The target is a DUF5615 family PIN-like protein from Argonema, possibly a single domain of it.

Target sequence: MKLLLDECIDRKLAKEFVGYEVKTVSQMGWAGTKNGQLLALAAAEFDIFITVDRNLSFQQNLPEFDIAVIVLQASSNRLADLTPLIPKVLGALPTAINGQAIVIGK

Starting minibinder: SLEEEIKRLEEKLRRLEEEKEEVLEFIKAKYGVDEVEELVERYFKARAEGDEEAEAFIAKGMKSFNISSALSKAIRRTERKIKKLREELEKLQ

The two are predicted to dock like this:
Amino acid sequence: MKLLLDECIDRKLAKEFVGYEVKTVSQMGWAGTKNGQLLALAAAEFDIFITVDRNLSFQQNLPEFDIAVIVLQASSNRLADLTPLIPKVLGALPTAINGQAIVIGK
Amino acid sequence: SLEEEIKRLEEKLRRLEEEKEEVLEFIKAKYGVDEVEELVERYFKARAEGDEEAEAFIAKGMKSFNISSALSKAIRRTERKIKKLREELEKLQ
């Protein structure tokens, strides 16, 4: 499975996704792309979109997109606060369903 | 024809399901687990203890679960294609 990290996520987090191919929005040249267009682009090339945008499922009709979403909710979006969530994310990735969001938090 | 395409996709679906079962059986035999969560726990424990050999061994098991997950997504995509084609075929009848 291929994972796309949202632009706001520290790219150093990518190495924590052991066993997965990971790219960032910046690496794809998609920086600044609005959420609806970004999900459409991502659905063509990726299986999972990982974001800190808590409002994504509220703002977008996720069932329209052939990609699963993981929303990280920590005390802040800093690397040190996101890294402890990664064991839970790794456990959830096999069950992720396209067109739906899984919220992972402490 | 639509019918021939549906049959081809159904055979592809069976092969994907068999391949997924084989991957999961391999993981069970080599790592003794049915779910990736146990490997994830073992991985981070080995990493915290500085056990590089165990870390690498377990990381390979987690990659095998990634393969199983990719097969699950391919199965779901194939199922959706079959469903769409069956709906189109129904409209012609």

Every structure and outcome below comes from a structural model, so the effects are plausible but untested predictions.

## Y43→W

Problem: The binder's Y43 rests against the target's V18. How does the larger ring of Y43→W fare?

Solution: It comes out behind the starting design in the prediction. The model cannot place this variant reliably, perhaps because tryptophan is too broad for the space.

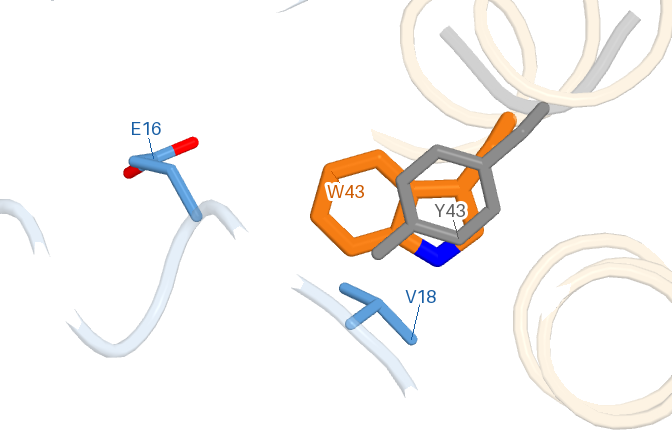
Y43→W near the target's E16 and V18, with the old side chain gray, the new one orange and target residues blue. Throughout, dashed lines are the polar contacts of just the one model drawn; only those that persist from model to model count as bonds in the text.

## M62→I

Problem: The binder's M62 also meets the target's V18. What does M62→I do?

Solution: The prediction is about level, so the starting design stays. Isoleucine keeps the V18 contact, apparently doing the same hydrophobic job.

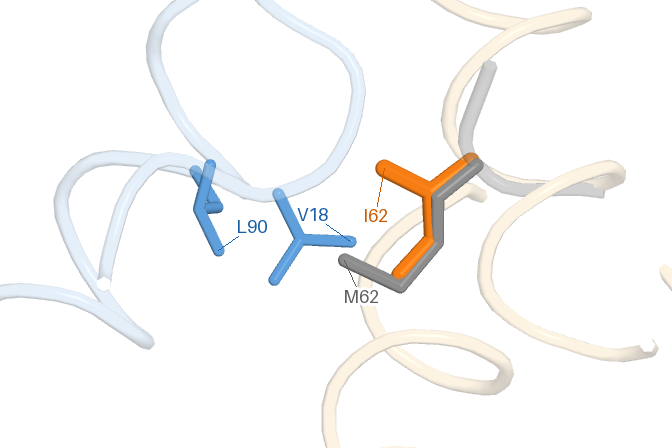
M62→I beside the target's V18 and L90.

## S69→G

Problem: S69, in the binder's third helix, lies against the target's M1 and P94. What if S69→G removes its side chain?

Solution: This is a far better predicted binder and becomes the running best. Glycine only grazes those residues, but the binder's F65 now reaches P94, and its K73 hydrogen-bonds to the target's A96 backbone. Binder residues M62 and K63 loosen from V18 and G19. Losing the side chain probably lets the helix settle closer.

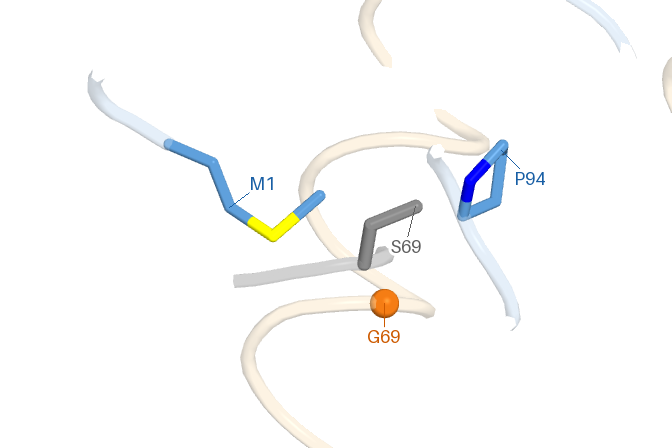
S69→G facing the target's M1 and P94.

## K30→E

Problem: K30, in the binder's first helix, has no lasting contact with the target. Does reversing its charge with K30→E matter?

Solution: Predicted binding hardly moves, and the swap is dropped. The binder's K63 regains the target's G19, but E30 stays off the interface, which likely explains the indifference.

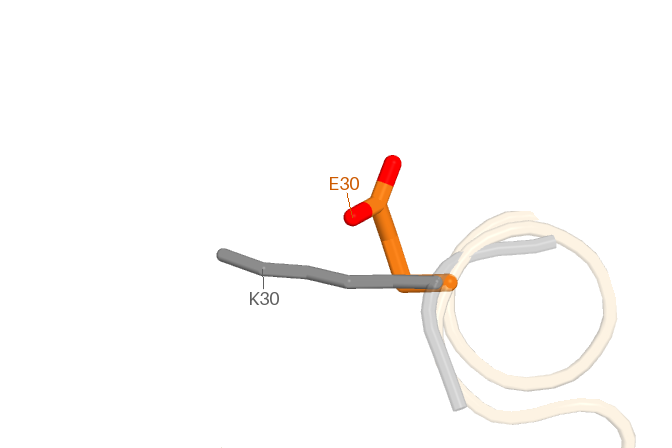
K30→E, with no target residue near enough to draw.

## K63→F/G69→S/A70→V

Problem: The binder's K63 brushes the target's G19, G69 brushes M1 and P94, and A70 brushes M1. What comes of K63→F/G69→S/A70→V?

Solution: The variant falls far behind in the prediction, with no dependable binding mode. Restoring serine may undo the close fit at 69, though the other swaps could be responsible too.

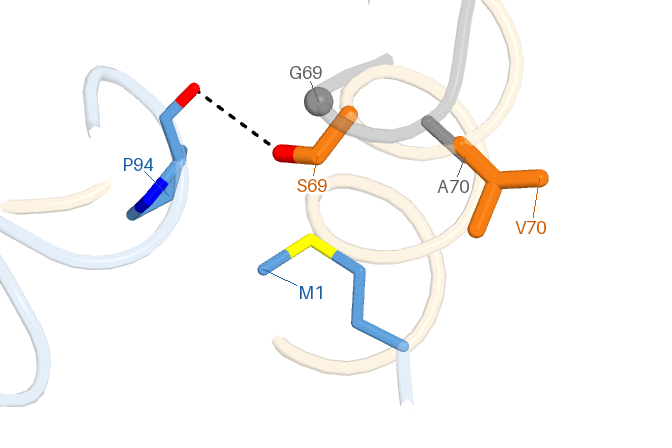
G69→S and A70→V near the target's M1 and P94.

## M62→I/A70→S/R80→K

Problem: The binder's M62 now skims the target's V18 and L90, A70 skims M1, and R80 forms a salt bridge with D66. How does M62→I/A70→S/R80→K compare?

Solution: It comes out ahead in the prediction, and all three swaps enter the running best. I62 sits against V18, and S70 hydrogen-bonds to the M1 backbone. K80 gives up the bridge, and the binder's F65 leaves P94. The gains presumably outweigh the losses, but no single swap can take the credit.

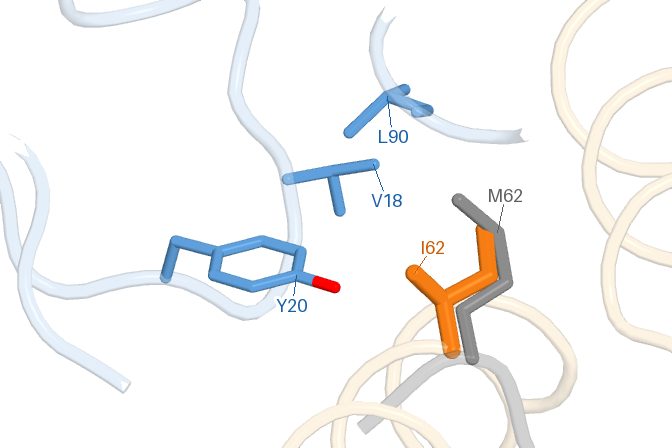
M62→I among the target's V18, Y20 and L90.

## I62→Y

Problem: The binder's I62 leans on the target's V18. What happens with an aromatic ring, I62→Y?

Solution: The result is a much poorer predicted binder. Tyrosine still touches V18, so the contacts don't explain the drop; its bulk or hydroxyl may fit badly.

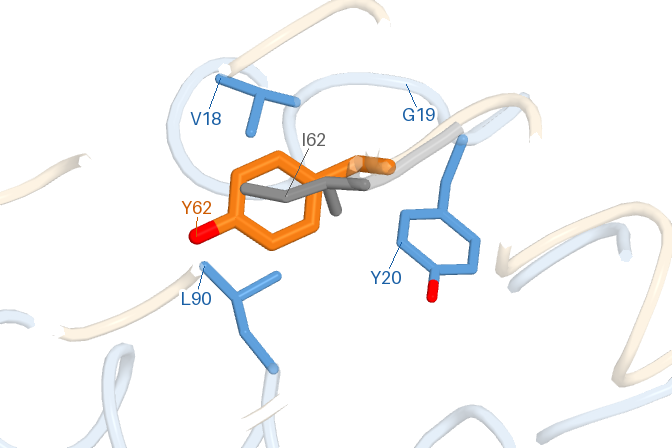
I62→Y near the target's V18, G19, Y20 and L90.

## V40→M

Problem: V40, in the binder's second helix, nestles against the target's P87 and L90. What does the longer chain of V40→M bring?

Solution: The prediction puts it far behind, and the model finds no convincing complex. Methionine may overfill a space that compact valine already occupies.

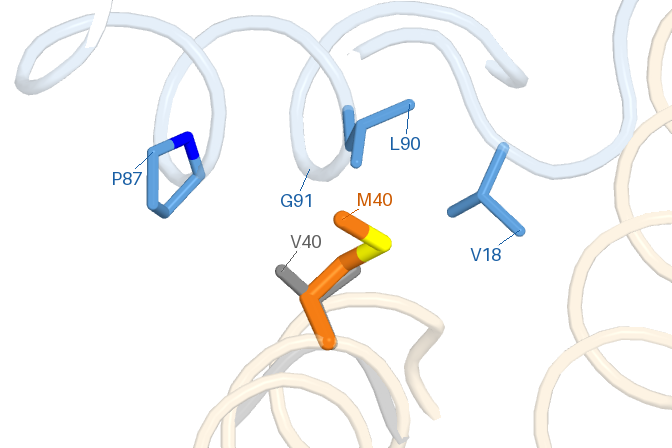
V40→M laid onto the earlier design's pose, with the target's V18, P87, L90 and G91.

## V36→A

Problem: One helical turn away, the binder's V36 touches the target's G91 and P94. What about trimming it with V36→A?

Solution: Alanine makes a better predicted binder and joins the running best. The contacts are unchanged and offer no explanation, though a lone methyl may sit more easily against a glycine and a proline ring.

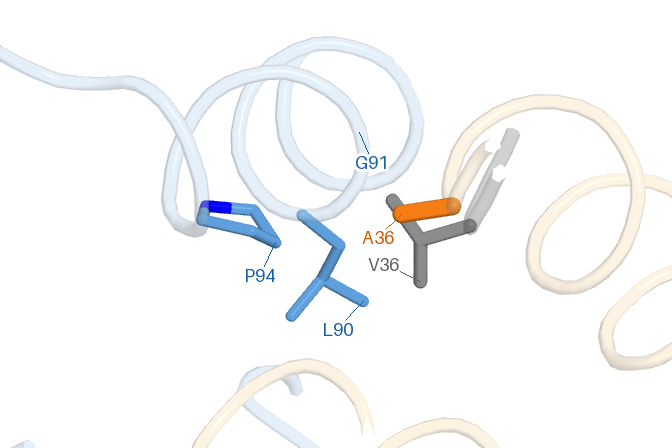
V36→A opposite the target's L90, G91 and P94.

## F44→K/A59→N/K73→L

Problem: The binder's F44 covers the target's P87 and L90, and A59 grazes V18. Its K73 lies along M1 and D47, hydrogen-bonding to N98 and the A96 backbone. What follows from F44→K/A59→N/K73→L?

Solution: This variant lands far behind in the prediction and cannot be docked with confidence. Lysine brings charge to a hydrophobic patch, while leucine cannot make K73's hydrogen bonds. Either could hurt, and A59→N is not ruled out.

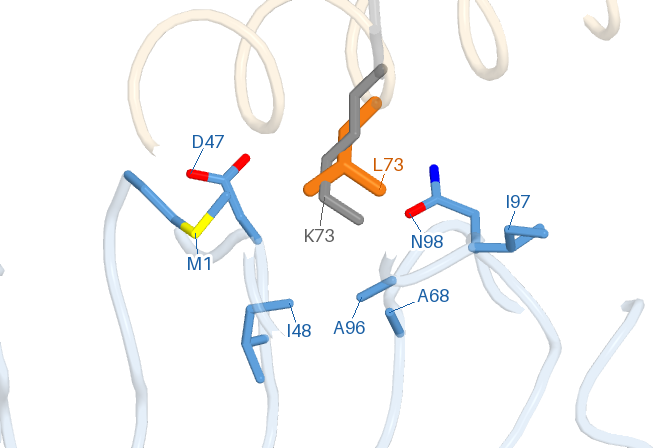
K73→L near the target's M1, D47, A96 and N98.

## G69→V

Problem: The binder's G69 is in light contact with the target's M1 and P94, both nonpolar. How does G69→V do?

Solution: It is a far poorer predicted binder, with no trustworthy placement. Since glycine also beat serine, the likely lesson is that there is little room for a side chain here.

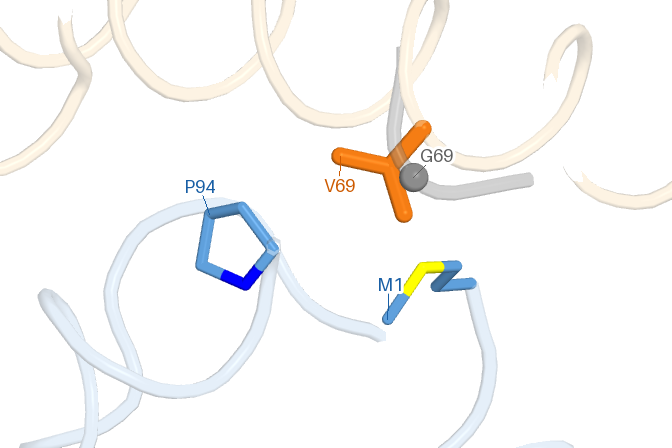
G69→V facing the target's M1 and P94.

## N66→I

Problem: The binder's N66 hydrogen-bonds to the backbone of the target's M1 and G19, and touches M1 and Y20. What does nonpolar N66→I change?

Solution: The variant comes out behind in the prediction. Isoleucine touches all three residues but cannot form those bonds, and the binder's S70 loses its bond to M1. Nonpolar contact seems a poor trade for them.

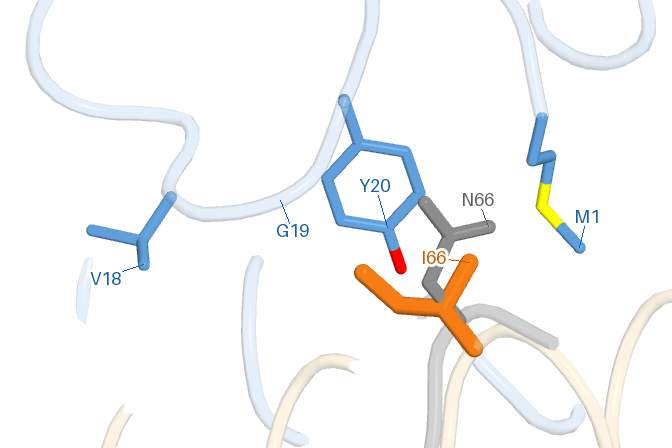
N66→I among the target's M1, V18, G19 and Y20.

## I62→V

Problem: The binder's I62 contacts the target's V18. Does the one carbon removed by I62→V matter?

Solution: Yes, this is a much poorer predicted binder. Valine scarcely reaches V18. Taken with methionine, isoleucine and tyrosine, this suggests the site needs reach without a bulky ring.

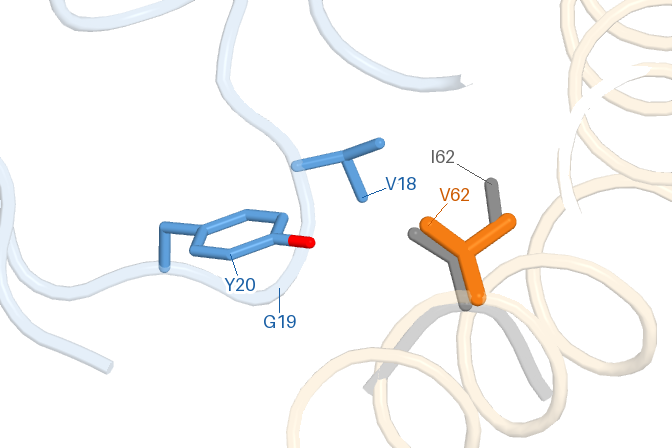
I62→V near the target's V18, G19 and Y20.

## N66→Y

Problem: The binder's N66 bonds to the target's M1 and G19 backbone, next to Y20. How does N66→Y, large but with a polar tip, perform?

Solution: It trails far behind in the prediction. Tyrosine meets Y20 and P94, but the backbone bonds vanish, as do the binder's I62 contact with V18 and S70 bond to M1. The ring probably displaces its neighbors besides forfeiting asparagine's bonds.

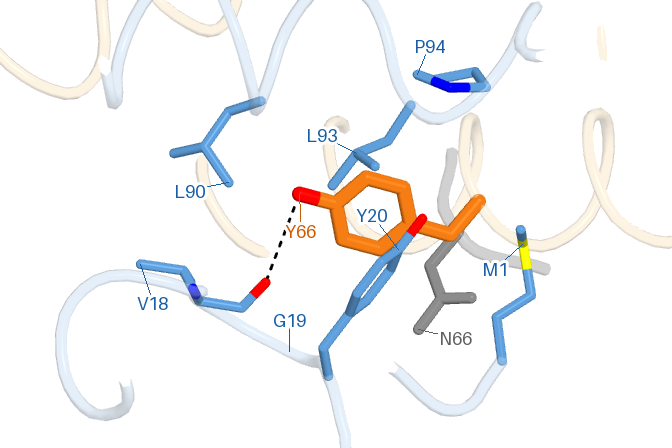
N66→Y near the target's M1, G19, Y20 and P94.

## K73→Y

Problem: The binder's K73 runs past the target's M1 and D47 and bonds to A96 and N98. What is the effect of K73→Y alone?

Solution: Predicted binding is far poorer, and the model settles on no clear arrangement. A rigid, neutral ring probably cannot replace a flexible chain that carries a positive charge near acidic D47.

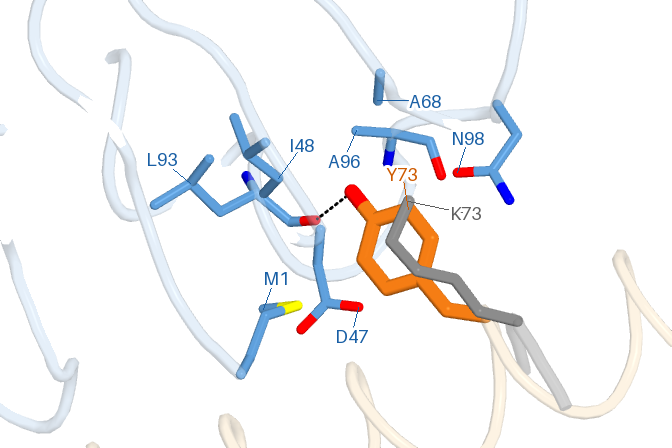
K73→Y near the target's M1, D47, A96 and N98.

## R77→K

Problem: The binder's R77 forms a salt bridge with the target's D66. What does R77→K do?

Solution: The prediction is essentially a tie, and the running best keeps arginine. Lysine makes the same bridge, so either positive side chain appears to serve.

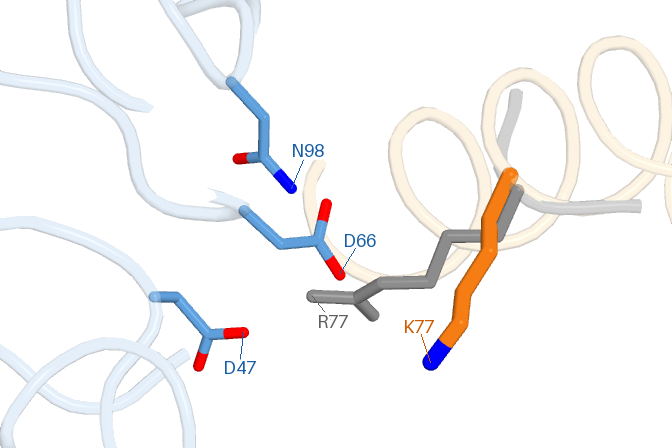
R77→K near the target's D47, D66 and N98.

## What this target wants

The best design overall carries V36→A/M62→I/S69→G/A70→S/R80→K. It is a far better predicted binder than the start, with a confidently modelled interface.

Final sequence: SLEEEIKRLEEKLRRLEEEKEEVLEFIKAKYGVDEAEELVERYFKARAEGDEEAEAFIAKGIKSFNISGSLSKAIRRTEKKIKKLREELEKLQ

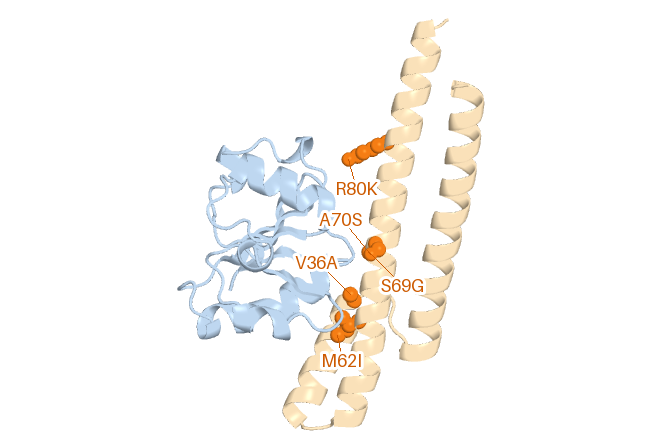
The final complex, with the target pale blue, the binder pale orange and side chains that differ from the start as orange spheres.

The predictions favor small residues where the binder passes the target's P94: glycine at 69 and alanine at 36. Along the target's V18, P87 and L90, they favor well-sized hydrophobic side chains, with the binder's V40, Y43 and I62 in place and F44 retained, though it was never changed alone.

The favored polar anchors are the binder's N66, bonded to the M1 and G19 backbone, and K73, bonded to A96 and N98. Its S70 adds a bond to M1, and arginine or lysine at 77 pairs with the target's D66. The final model also has the binder's E37 against G91, R47 paired with E16 and R76 against I97, all untested by swaps.

The predictions argue against extra bulk at binder positions 40, 43, 62 and 69, against shortening I62, and against trading the hydrogen bonds of N66 or K73 for nonpolar or aromatic contact.